# Side-chain swaps in an antibody Fv against a single-stranded DNA-binding protein

Target, a single-stranded DNA-binding protein from Actinomycetes (possibly one domain of it): MPTEALEREPGTSGQDDRLRSRNEVVLVGRVSSEPETRELPSGDLLVSWRVVVDRPPPRRLPEGRKPPTIDTVDCVAWSAGVRRTARGLSVGDVVAVEGALRRRFWRGGTGMQSRTEVEVESMRRLRRAAAG

Starting Fv: VH: DVQLQESGPSLVKPSQTLSLTCSVTGDSITSEKWSWIRKFPGNRLEYMGYVDFDGDPSYNPSLKSRISITRDTSKNQYYLDLNSVTTEDTATYYCANLLLTYWGQGTLVTVSA VL: DIVLTQSPATLSVTPGNSVSLSCRASQSVLIWFHWYQQKSHESPRLLIKFRSIRASGIPSRFSGSGSGTDFTLSINSVETEDFGMYFCQQSVTSNRTFGGGTKLEIK

The site is a patch of target strands, comprising Val26, Val28, Ala96 to Glu98 and Ser122 to Arg127, flanked by Glu24 and Arg128 to Ala130 in loops. It offers small and medium hydrophobic side chains alongside a run of arginines.

Antibody residues are marked VH or VL and numbered sequentially along each chain; unmarked residues belong to the target. All structures and binding effects here come from computation, and none has been measured. Each candidate is compared with the parent sequence, meaning the best design so far.

## 1. VH Ser31Leu and VH Leu98Gly

VH Ser31, in CDR-H1, forms a backbone-to-backbone hydrogen bond with Arg128. VH Leu98, in CDR-H3, has no stable contact with the target.

Predicted binding is improved, and this candidate becomes the parent sequence. VH Leu31 keeps the hydrogen bond and adds packing against Arg127, Arg128 and Ala130, while VH Gly98 makes no lasting contact. Elsewhere, the VL Val92 backbone gains a hydrogen bond to Arg124, and VH Glu32 stops packing on Arg127 but keeps its salt bridge. Leucine plausibly helps by covering the nonpolar stems of the arginines, though the two swaps cannot be credited separately.

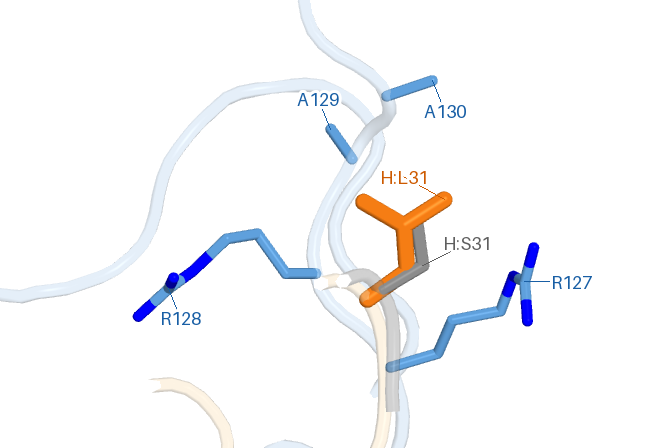
VH Ser31Leu beside Arg127, Arg128, Ala129 and Ala130, with the old side chain gray, the new one orange and target residues blue. In every panel, a dashed line is a polar contact in that particular model; the text goes by what most predictions agree on, which may be fewer bonds.

## 2. VL Trp32Asp

VL Trp32, in CDR-L1, lies against Ala96, Met123 and Arg124.

The candidate is a far poorer predicted binder and has no reliable pose. Aspartate might in principle pair with Arg124, but it probably cannot replace the broad surface that the indole lays across the strands.

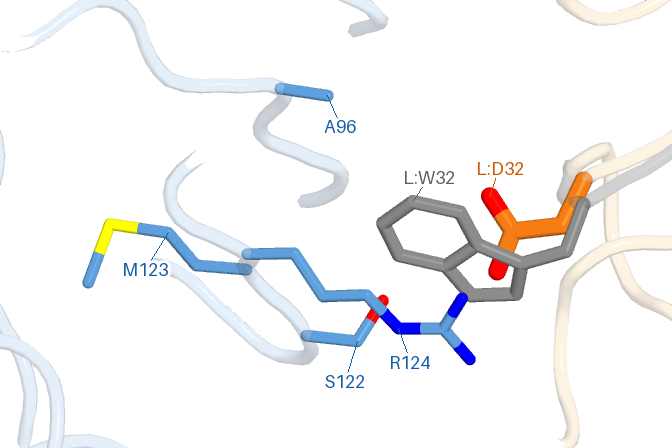
VL Trp32Asp overlaid on the parent pose, near Ala96, Ser122, Met123 and Arg124.

## 3. VH Leu31Ser and VH Glu32Gln

VH Leu31 packs against Arg127, Arg128 and Ala130, and its neighbor VH Glu32 forms a salt bridge with Arg127.

Predicted binding is reduced, so the parent stays. VH Ser31 retains only the backbone bond to Arg128, and VH Gln32 merely grazes Leu126 and Arg127. Either the lost packing or the lost charge pair could be responsible.

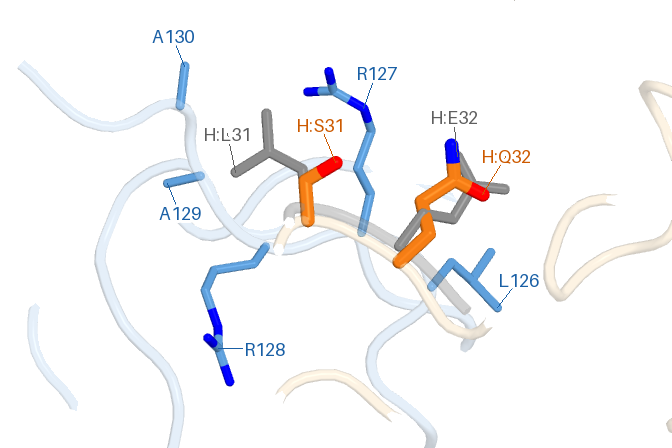
VH Leu31Ser and VH Glu32Gln alongside Leu126 through Ala130.

## 4. VL Trp32Leu

Leucine replaces the tryptophan that covers Ala96, Met123 and Arg124.

Predicted binding is sharply reduced, and the complex cannot be modelled with confidence. With both leucine and aspartate falling short, the position seems to need more than hydrophobicity, perhaps the size and flatness of the indole.

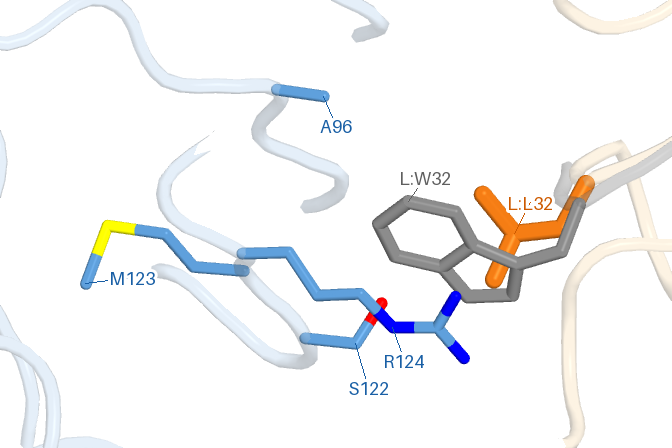
VL Trp32Leu placed on the parent pose, facing Ala96, Ser122, Met123 and Arg124.

## 5. VH Phe53Pro

VH Phe53, in CDR-H2, rests along Arg125, Leu126, Arg127 and Arg128, and its backbone hydrogen-bonds to Arg128.

This is a much poorer predicted binder, with no dependable placement on the target. Proline removes an aromatic ring well suited to lying against arginines. It also constrains the backbone, so a distorted loop may add to the cost.

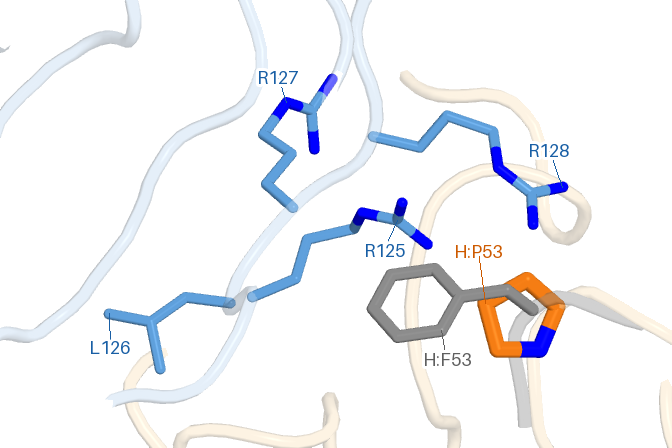
VH Phe53Pro superimposed on the parent pose, with Arg125 through Arg128.

## 6. VH Glu32Gln

The glutamate paired with Arg127 is now swapped alone, leaving VH Leu31 in place.

Predicted binding is greatly reduced, and no convincing pose emerges. Glutamine has nearly the shape of glutamate without its charge, which suggests that the salt bridge matters. The contacts do not explain why candidate 3, which also carries this swap, suffers less.

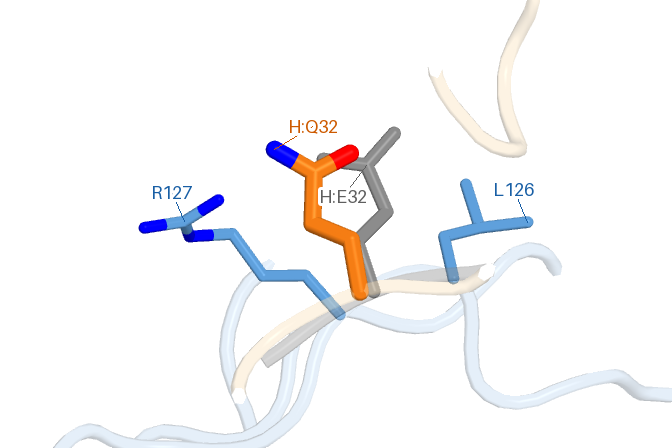
VH Glu32Gln overlaid on the parent pose, near Leu126 and Arg127.

## 7. VH Asp27Tyr

VH Asp27, in CDR-H1, also forms a salt bridge with Arg127.

Predicted binding is essentially unchanged, and the parent is retained. VH Tyr27 packs against Arg127, while VH Leu31 loses its packing on that residue. The ring may make up for the lost charge pair, or this salt bridge may simply matter less than the one from VH Glu32.

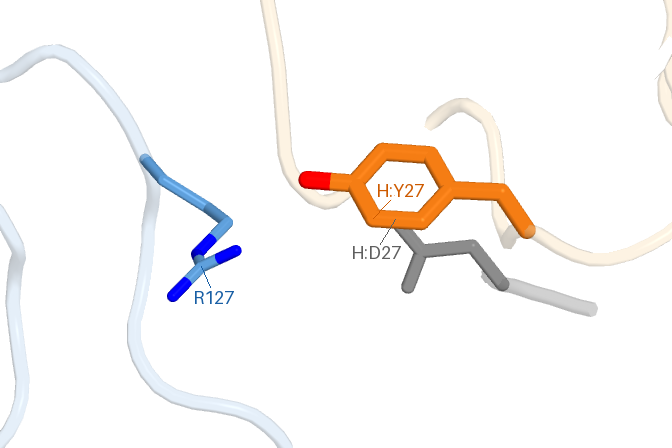
VH Asp27Tyr next to Arg127.

## 8. VH Leu99Thr

VH Leu99, in CDR-H3, packs against Leu126.

The result is a far poorer predicted binder whose pose is uncertain. Threonine is shorter and more polar, and probably fails to maintain the leucine-to-leucine hydrophobic contact.

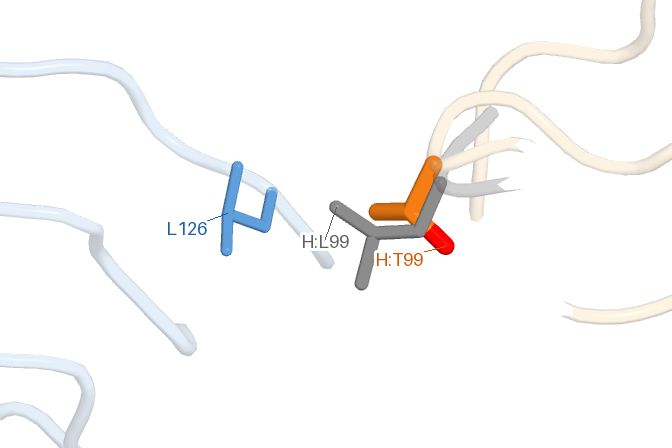
VH Leu99Thr set on the parent pose, opposite Leu126.

## 9. VL Val92Leu

VL Val92, in CDR-L3, hydrogen-bonds to Arg124 through its backbone.

Predicted binding is heavily reduced, with no trustworthy pose. The contacts offer no clear explanation, since leucine has the same backbone groups. Valine's compact, beta-branched side chain may help hold the loop in shape.

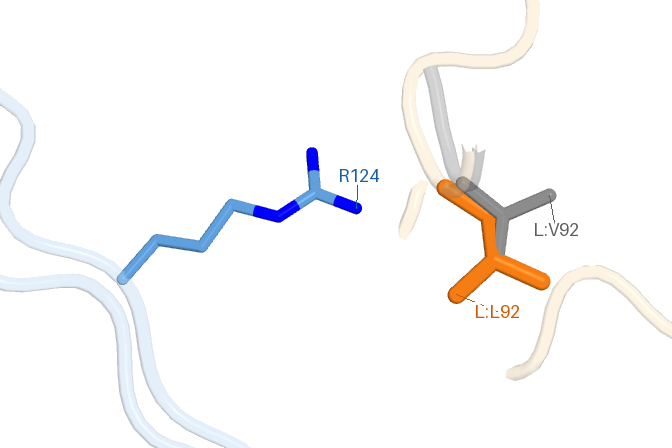
VL Val92Leu overlaid on the parent pose, beside Arg124.

## 10. VL Phe50Ile

VL Phe50, in CDR-L2, covers the hydrophobic patch of Val28, Ala96 and Leu126.

The candidate is a much poorer predicted binder and does not settle into a credible pose. Isoleucine is also nonpolar, but it likely lacks the reach and flat face needed to span these residues.

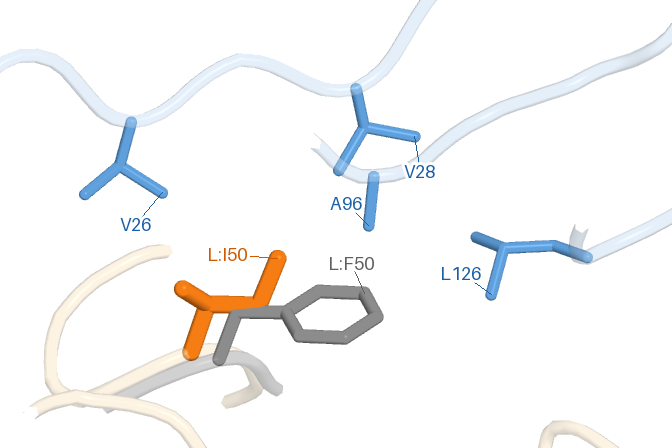
VL Phe50Ile placed on the parent pose, with Val26, Val28, Ala96 and Leu126.

## 11. VH Lys33Arg

VH Lys33, in CDR-H1, makes no persistent contact with the target.

This candidate is a better predicted binder and takes over as the parent sequence. VH Arg33 packs against Arg124 and hydrogen-bonds to the backbone of Arg125. VL Trp32 also gains a hydrogen bond to Ser122, although VL Arg51 now sits near the like-charged Arg22. The swap keeps the positive charge, so the gain probably comes from the guanidinium group, which is flat, reaches farther and offers more hydrogen-bond donors.

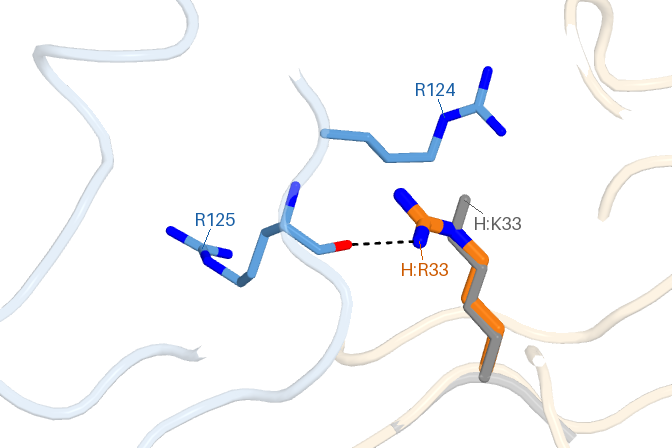
VH Lys33Arg with Arg124 and Arg125.

## 12. VL Arg96Trp

VL Arg96, in CDR-L3, lies close to Arg124, a potentially repulsive pairing.

Predicted binding stays about level, and the swap is not carried forward. VL Trp96 makes only glancing contact with Arg124, and VL Arg51 is no longer close to Arg22. Either these like-charge approaches cost little, or fitting in the tryptophan offsets the relief.

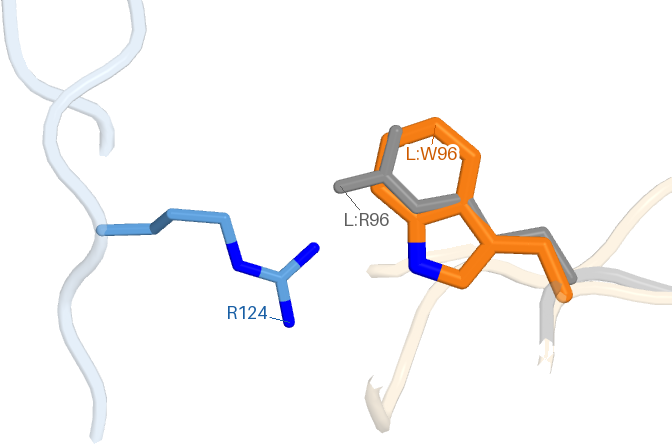
VL Arg96Trp near Arg124, with the parent laid onto the candidate's pose.

## 13. VL Trp32His

In the current parent, VL Trp32 packs on Ala96, Ser122, Met123 and Arg124 and hydrogen-bonds to Ser122.

Predicted binding is greatly reduced, so tryptophan stays. VL His32 keeps the Ser122 bond and the Arg124 packing but loses the rest. The heavy chain also loses packing: VH Leu31 on Arg128, VH Arg33 on Arg124 and VH Phe53 on Arg125. Together with the aspartate and leucine results, this suggests that the full indole surface is needed and may help seat the whole Fv.

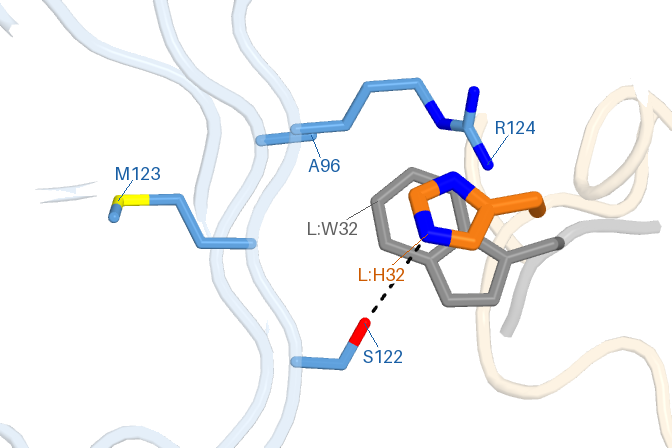
VL Trp32His facing Ala96, Ser122, Met123 and Arg124.

## 14. VL Leu30Gly

VL Leu30, in CDR-L1, only brushes Glu98 and Ser122.

Predicted binding is improved, making this the new parent sequence. VL Gly30 retains just a faint contact with Glu98, so added contacts do not explain the gain. Glycine may let the loop sit more comfortably, or it may help by removing a poorly buried hydrophobic group near polar residues.

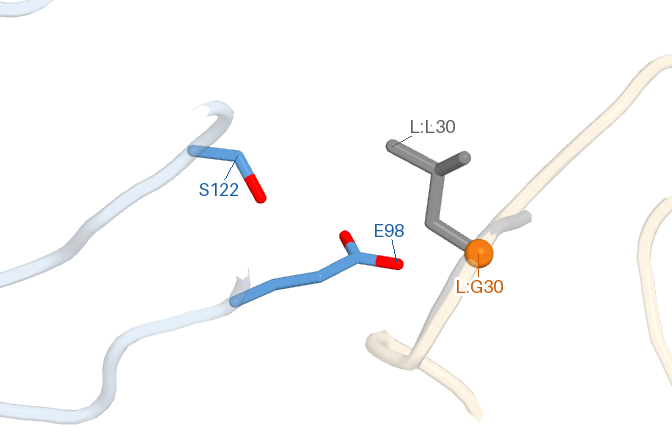
VL Leu30Gly near Glu98 and Ser122.

## The resulting design

Candidate 14 is the best overall, carrying VH Ser31Leu, VH Lys33Arg, VH Leu98Gly and VL Leu30Gly. It is a far better predicted binder than the starting Fv, and its interface is modelled with confidence.

Final Fv: VH: DVQLQESGPSLVKPSQTLSLTCSVTGDSITLERWSWIRKFPGNRLEYMGYVDFDGDPSYNPSLKSRISITRDTSKNQYYLDLNSVTTEDTATYYCANGLLTYWGQGTLVTVSA VL: DIVLTQSPATLSVTPGNSVSLSCRASQSVGIWFHWYQQKSHESPRLLIKFRSIRASGIPSRFSGSGSGTDFTLSINSVETEDFGMYFCQQSVTSNRTFGGGTKLEIK

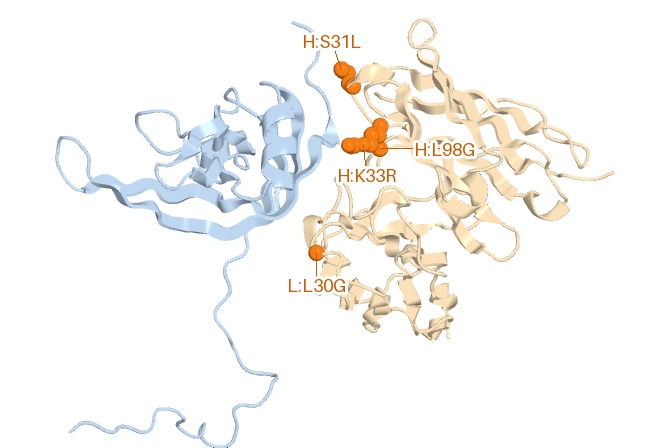
The final complex, with the target pale blue, the Fv pale orange and side chains that differ from the start as orange spheres.

## What this target wants from a binder

On the strands, the predictions favor large, well-fitted hydrophobic side chains: VL Trp32 across Ala96 and Ser122 to Arg124, VL Phe50 over Val28, Ala96 and Leu126, and VH Leu99 against Leu126.

Along the arginine run, they favor packing combined with specific polar contacts. VH Phe53 lies along Arg125 to Arg128, VH Glu32 supplies a negative charge for Arg127, and VH Arg33 reaches the Arg125 backbone. VH Leu31 adds packing, though its benefit is seen only together with VH Gly98. At the edge, glycine is preferred to leucine at VL 30, while VH 27 tolerates tyrosine and VL 96 tolerates tryptophan. The salt bridges from VH Asp54 to Arg128 and from VL Arg51 to Glu24 persist but are untested, as are the contacts of VL Ile31 and VL Ser91.

The predictions argue against shrinking the aromatic residues, putting a small polar residue at VH 99, neutralizing VH Glu32 or lengthening VL Val92. They also give no reason to avoid every positive charge near this arginine-rich site, since a well-placed arginine improves predicted binding.